# Mutations in a minibinder against an Actinomycetes cold-shock protein

The target is a cold-shock protein from Actinomycetes: MQGTIATFDPATRTGTLLLDDGSELAFGADAFARSGLRLLRLGQRVSIEAEPGGVVRQVKIPGIA

The starting design is a 92-residue minibinder: MSSEERRRIQLKAYKEILRKAERLLRKLSPDLERKVEEIKSLLVKYDDYIGTDAAQRFINLLQSGKATEKSIRNFLKLLARIAESEIRRLEQ

Predicted complex (target, then binder):
Amino acid sequence: MQGTIATFDPATRTGTLLLDDGSELAFGADAFARSGLRLLRLGQRVSIEAEPGGVVRQVKIPGIA
Amino acid sequence: MSSEERRRIQLKAYKEILRKAERLLRKLSPDLERKVEEIKSLLVKYDDYIGTDAAQRFINLLQSGKATEKSIRNFLKLLARIAESEIRRLEQ
């Protein structure tokens, strides 16, 4: 599924994102680390993998496997 | 169009978006749909000058008929954060 970065703290490498319906999910440093990205910017489009209950496992650039 | 003229218009656009989003965030009123139309119109007006996917996601949500007060507030907060960041960048 896809979302839009709403907050990102580069010191902790944590943040939040909005799904297309406007619901908010938090992601932790581990989910960010799996992305291979150096940083995330406000409003950036991302793909996410989440578990039931809204736990984000990975954040990645859309269209990249 | 010169890069200076484009920068001036971008700055104006983000300032108008920020002001409108902040005003809407203060209001938890029953006329939410009508008041959100004002910011939707603003996002459309400046579409060529604001380069954020968040604006299009918000417009799509509003057009879907499935927006809630919480989802609208979440996007307004996001738009305000983006606008503040862009104003700082454009003003140095």

Every structure and outcome here is a model's prediction, and none comes from an experiment.

## Candidate 1: A54V

Put simply, A54V is predicted to make the binder stick to the target about as before. In binder helix 3, A54 only grazes target T4 and G43, and the larger valine grazes just T4. Binder R57 also settles against target R45, with no evident benefit. The starting sequence remains the working design.

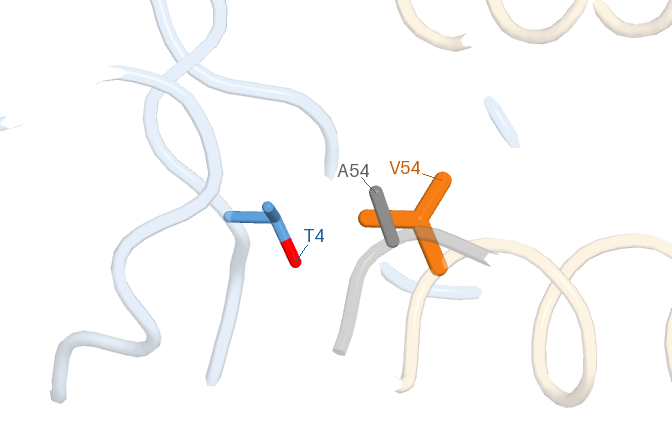
A54V is shown beside target T4, with the old side chain in gray, the new one in orange and the target in blue. These views use one predicted model apiece and draw its polar contacts as dashes; some don't hold up in repeat predictions, and the text doesn't count them.

## Candidate 2: F75L

According to the structural model, F75L decreases binding. The ring of F75, in binder helix 4, rests on target L18 and G22, whereas leucine hardly reaches L18. The smaller side chain probably leaves this patch poorly covered, and a new contact between binder R57 and target R45 does not compensate. The mutation is dropped.

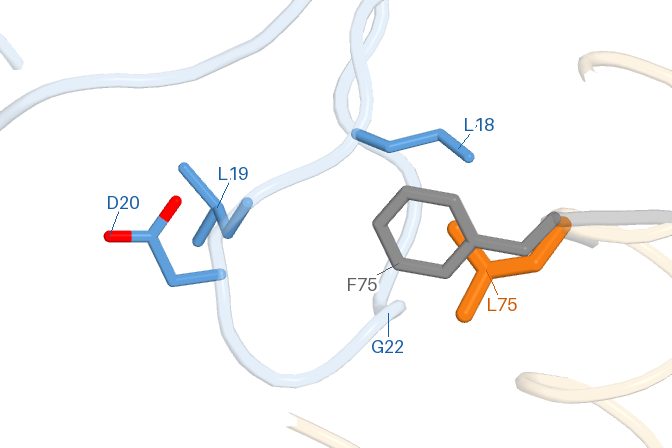
F75L is shown with target L18, L19, D20 and G22.

## Candidate 3: S41D

The S41D variant is set against the working design, and its predicted binding is superior. Neither serine nor aspartate at this helix 2 position keeps a contact with the target, so the contacts do not explain the gain. S41D is carried forward.

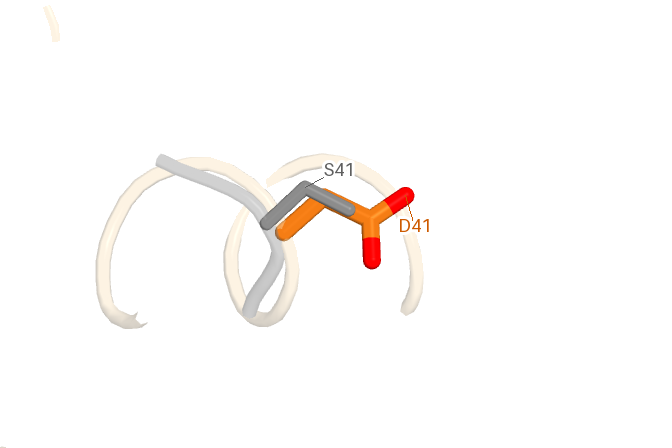
S41D is shown with no target residue near enough to draw.

## Candidate 4: I82E

I82E is predicted to make the binder stick far less tightly. In helix 4, I82 lies against target L42, but with glutamate the model finds no reliable placement for the binder. A likely cause is the cost of drawing a charged group out of water to face a hydrophobic side chain. The working design keeps I82.

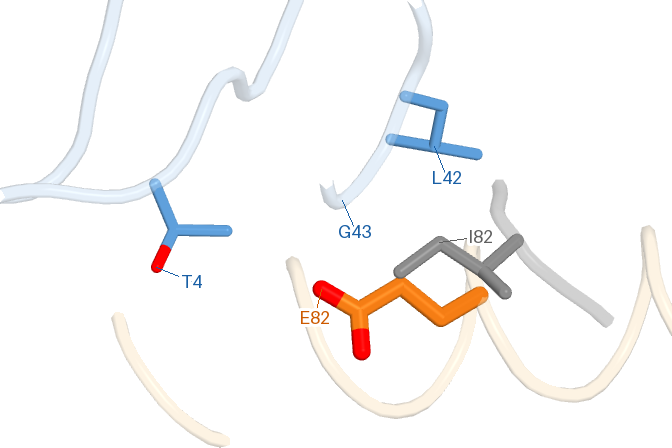
I82E is shown with target T4, L42 and G43.

## Candidate 5: I82T

In the structural model, I82T greatly decreases binding. Threonine only brushes target L42 and G43, giving up isoleucine's packing on that leucine. It branches like isoleucine but is shorter and polar, which suggests that this site needs nonpolar bulk and that being uncharged is not enough. The mutation is not kept.

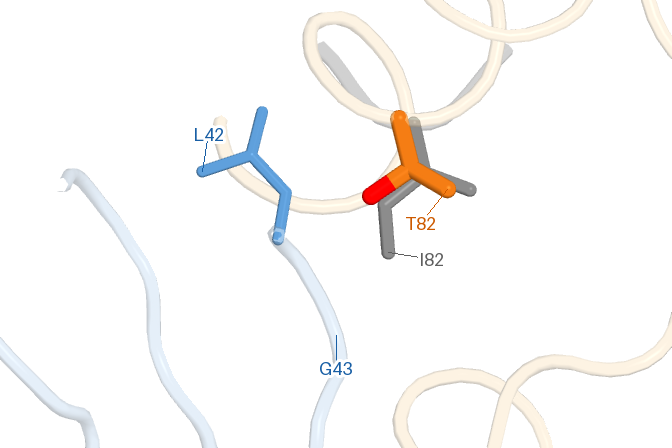
I82T is shown with target L42 and G43.

## Candidate 6: L32V, Y49P and F75W

Set against the working design, the variant with L32V, Y49P and F75W has superior predicted binding. Binder positions 32 (helix 2) and 49 (helix 3) make no lasting target contact before or after. W75 keeps phenylalanine's contacts with target L18 and G22 and extends to T4, while binder I50 now packs against target R41 and G43.

The broader ring may cover the target's strands more fully, and proline may adjust the backbone next to I50, but no mutation is isolated here. All three join the working design.

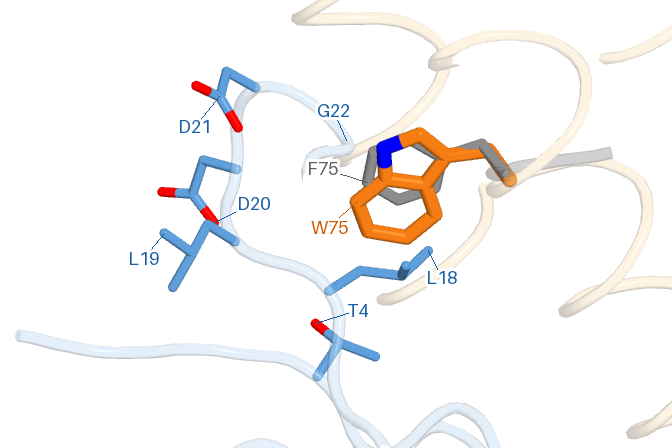
F75W is shown with target T4, L18, L19, D20, D21 and G22.

## Candidate 7: L42I

Put simply, L42I is expected to leave the binder sticking much as before. This is the binder's own L42, in helix 2, and neither it nor isoleucine engages the target steadily. Exchanging similar hydrophobic side chains outside the contact surface plausibly changes little. The working design stays as it is.

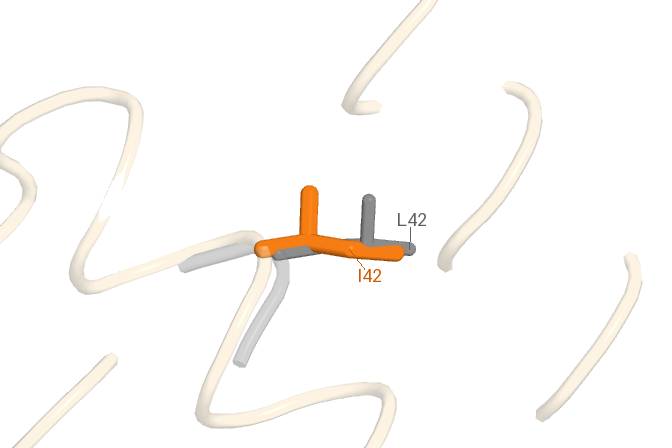
Binder L42I is shown with no target residue in drawing range.

## Candidate 8: R57Q, L78N and E86D

According to the structural model, R57Q, L78N and E86D together sharply decrease binding. In the working design, R57 of helix 3 lies against target R45 despite their shared positive charge. In helix 4, L78 nestles among target T4, A6 and L18, and E86 forms a salt bridge with target R41.

The variant cannot be placed with confidence, so its contacts are unknown. A polar amide on a largely nonpolar patch could be costly, as could a shorter acid reaching for arginine, but the effects cannot be separated. None is kept.

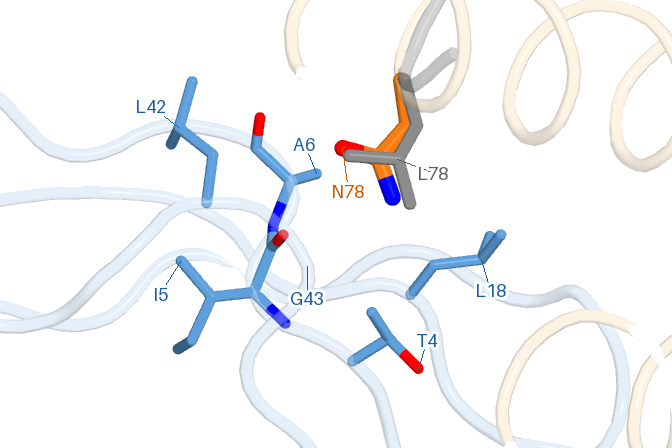
L78N is shown with target T4, I5, A6, L18, L42 and G43.

## Candidate 9: I50N, L78Y and R81M

The variant with I50N, L78Y and R81M is compared with the working design, and its computed binding is far inferior. Beforehand, binder I50 sits on target R41 and G43, L78 on target T4, A6 and L18, and R81 of helix 4 on target T7. Afterward, no dependable binding arrangement emerges. Tyrosine may be too large for leucine's site, though any of the three changes could contribute. All are discarded.

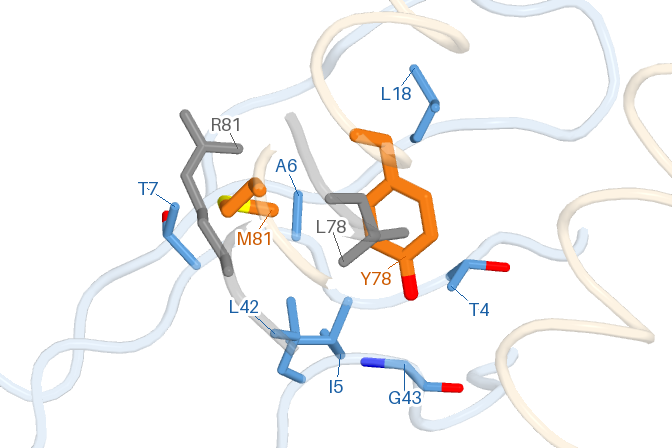
L78Y and R81M are shown with target T4, I5, A6, T7, L18, L42 and G43.

## Candidate 10: L11K

With L11K, the binder is predicted to stick about as tightly as before. Position 11, in helix 1, has no persistent target contact as leucine or lysine, which may be why it tolerates so different a side chain. The working design keeps L11.

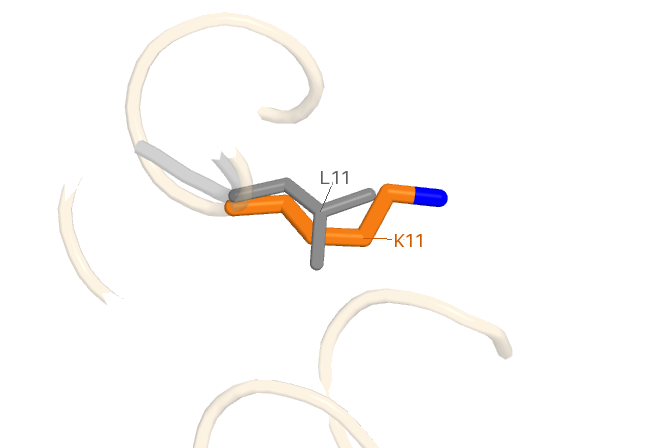
L11K is shown with no target residue close enough to include.

## Candidate 11: L78P

The structural model indicates that L78P greatly decreases binding. Leucine spans target T4, A6 and L18, while proline retains only A6, and binder W75 loses its contact with target G22. Proline offers less reach and lacks the backbone NH used in helical hydrogen bonds, so it probably both underfills the site and strains helix 4. It is rejected.

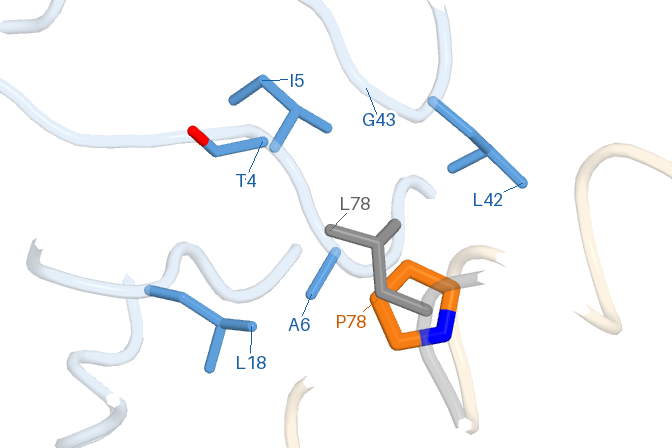
L78P is shown with target T4, I5, A6, L18, L42 and G43.

## Candidate 12: S71A

The S71A variant is set against the working design, and its predicted binding is essentially indistinguishable. Serine and alanine at this helix 4 position both fit against target G22, suggesting that a small side chain serves with or without a hydroxyl. Binder W75 loses its own contact with that glycine at no clear cost. S71 stays.

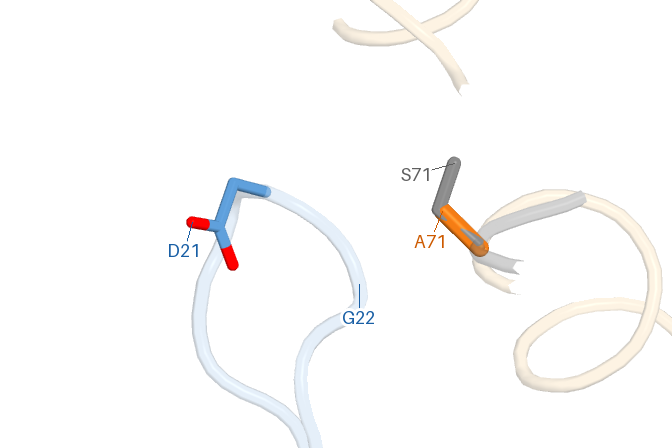
S71A is shown with target D21 and G22.

## Candidate 13: N74F

Put simply, N74F is predicted to make the binder stick less tightly. In helix 4, N74 leans on target L18 and hydrogen-bonds to the backbone of target G22. Phenylalanine touches target L18 and E24 but cannot form that bond. Nearby, binder L78 trades target T4 for L42, and binder W75 loses target G22. The missing bond and the shifted packing may both matter. N74 is retained.

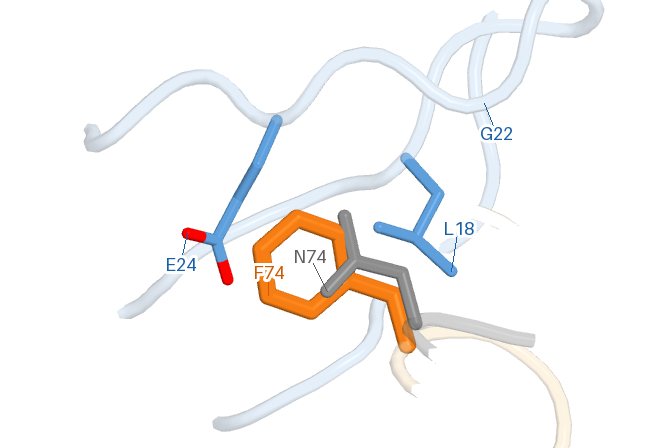
N74F is shown with target L18, G22 and E24.

## Candidate 14: I82Y

According to the structural model, I82Y increases binding. In the working design, I82 contacts target L42 and G43, while tyrosine rests on L42 alone. Binder W75 also loses target G22, and binder R89 comes close to the similarly charged target R41, so the contacts do not readily explain the gain.

One possibility, consistent with the glutamate and threonine results, is that the ring offers the target's leucine a broader nonpolar face. I82Y enters the working design.

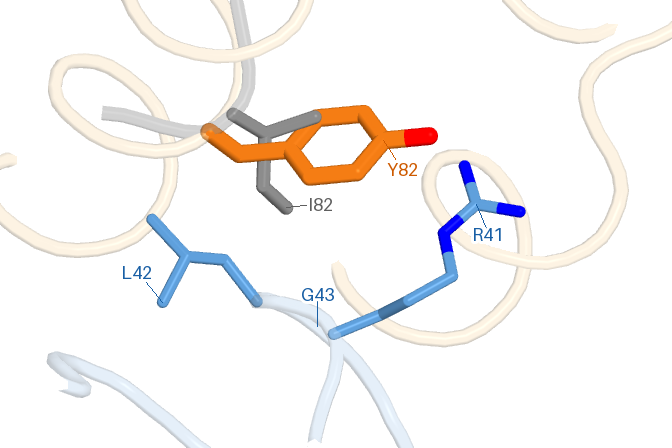
I82Y is shown with target R41, L42 and G43.

## Candidate 15: I50M

Compared with the working design, the I50M variant has much the same computed binding. Methionine preserves isoleucine's packing from helix 3 onto target R41 and G43 and also reaches Q44. The added contact brings no clear advantage, perhaps because a more flexible side chain costs more to hold still. I50 stays.

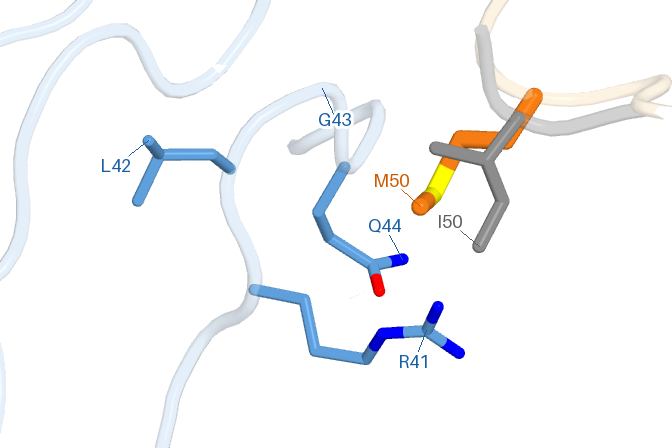
I50M is shown with target R41, L42, G43 and Q44.

## Candidate 16: I50H, L78A and R89W

Together, I50H, L78A and R89W are predicted to make the binder stick far less tightly. Where I50 packs against target R41 and G43, histidine merely skims G43. Alanine at 78 loses target T4 and scarcely reaches A6 and L18. In helix 4, W89 removes a positive charge near target R41 but finds no stable contact. Thinner packing at 50 and 78 is a plausible cause, although the share of each mutation is unknown. The set is dropped.

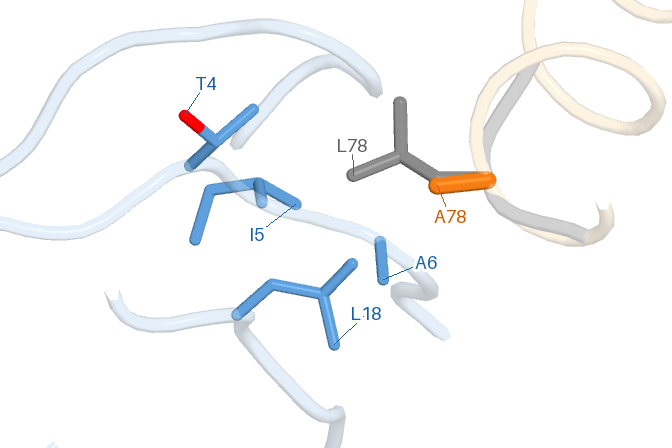
L78A is shown with target T4, I5, A6 and L18.

## Candidate 17: N74T

In the structural model, N74T strongly decreases binding. Like asparagine, threonine contacts target L18 and hydrogen-bonds to the backbone of target G22, so the contacts leave the loss unexplained. Threonine branches close to the backbone and may fit the helix or the bond geometry less well. Taken with N74F, this suggests that the hydrogen bond alone does not account for asparagine's advantage. N74 is kept.

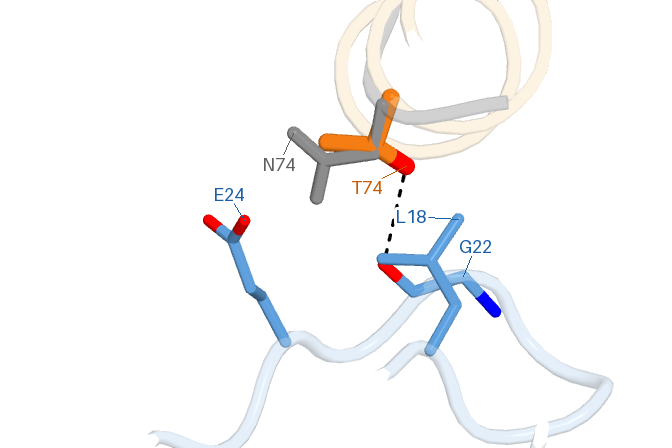
N74T is shown with target L18, G22 and E24.

## Candidate 18: L78I

The L78I variant is set against the working design, and its predicted binding is far inferior. Both isomers lie against target T4, A6 and L18, so a change of partners is not the reason. Moving the branch toward the backbone may spoil a close fit, which would mean that this site selects for shape as well as hydrophobicity. L78 remains.

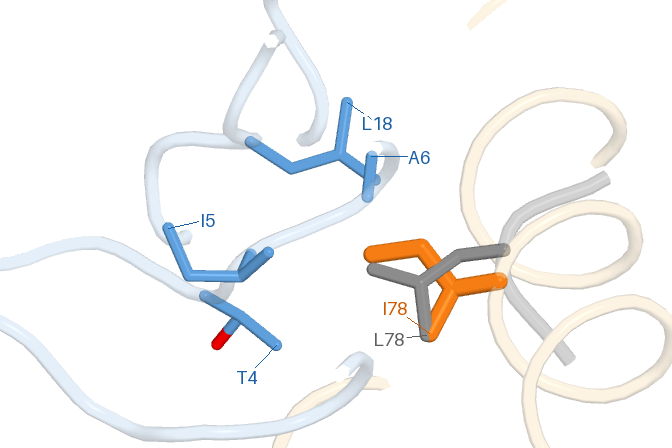
L78I is shown with target T4, I5, A6 and L18.

## Candidate 19: A54T, R57W and R89W

Put simply, A54T, R57W and R89W are expected to make the binder stick less tightly. T54 replaces alanine's faint touch on target T4 with a hydrogen bond to the backbone of target G43. W57 lies against target D20 and R45, giving up arginine's salt bridge to D20 along with its like charge near R45. W89 removes the like charge near target R41 and holds no steady contact.

Losing the salt bridge may outweigh the new bond and the reduced repulsion, but none of these mutations is tested alone. None is adopted.

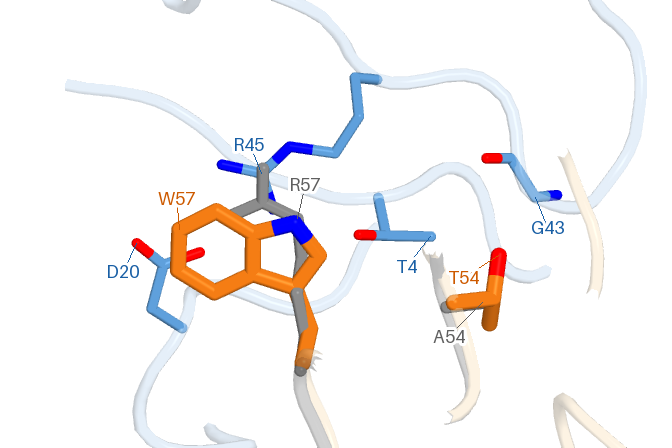
R57W and A54T are shown with target T4, D20, G43 and R45.

## The design with L32V, S41D, Y49P, F75W and I82Y

The best design overall is candidate 14: MSSEERRRIQLKAYKEILRKAERLLRKLSPDVERKVEEIKDLLVKYDDPIGTDAAQRFINLLQSGKATEKSIRNWLKLLARYAESEIRRLEQ

It carries S41D from candidate 3, L32V, Y49P and F75W from candidate 6, and I82Y. Its predicted binding is far better than that of the starting design, and its interface, formed by helices 3 and 4, is modelled with confidence.

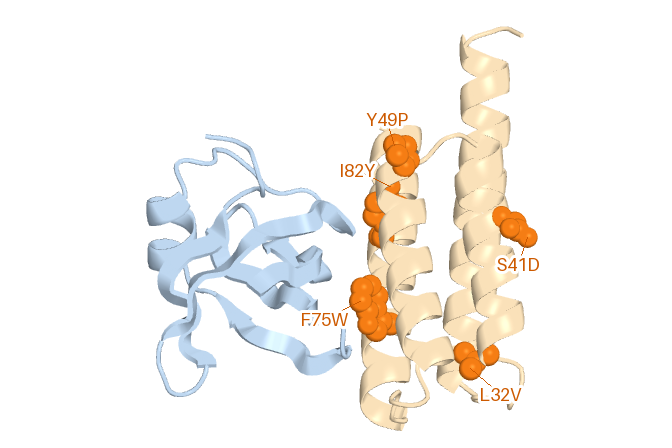
The whole final complex is shown with the target in pale blue, the binder in pale orange and the side chains that differ from the start as orange spheres.

## What this target wants from a binder

The predictions favor closely fitted, largely nonpolar packing from helix 4 onto target T4, A6 and L18 in the strands and L42 in a loop. Binder position 78 favors leucine, with even isoleucine faring far worse. Position 75 favors an aromatic ring: phenylalanine beats leucine, and tryptophan belongs to a beneficial set of mutations. Position 82 favors a large nonpolar face, with tyrosine ahead of isoleucine. Beside target G22, binder position 74 favors asparagine, while 71 accepts serine or alanine.

Around this core, binder position 50 accepts isoleucine or methionine against target R41 and G43. The favored design also has salt bridges from binder R57 to target D20 and from binder E86 to target R41, with binder L61 on target D21 and binder R81 on target T7, though none of these is tested individually. Aspartate is favored at binder position 41 for reasons the contacts do not reveal.

The predictions argue against glutamate or threonine at 82, phenylalanine or threonine at 74, and replacing L78, since every variant that does so fares far worse, alone or in combination. On this surface, keeping the same contact partners does not ensure the same predicted binding, and side-chain shape appears to matter too.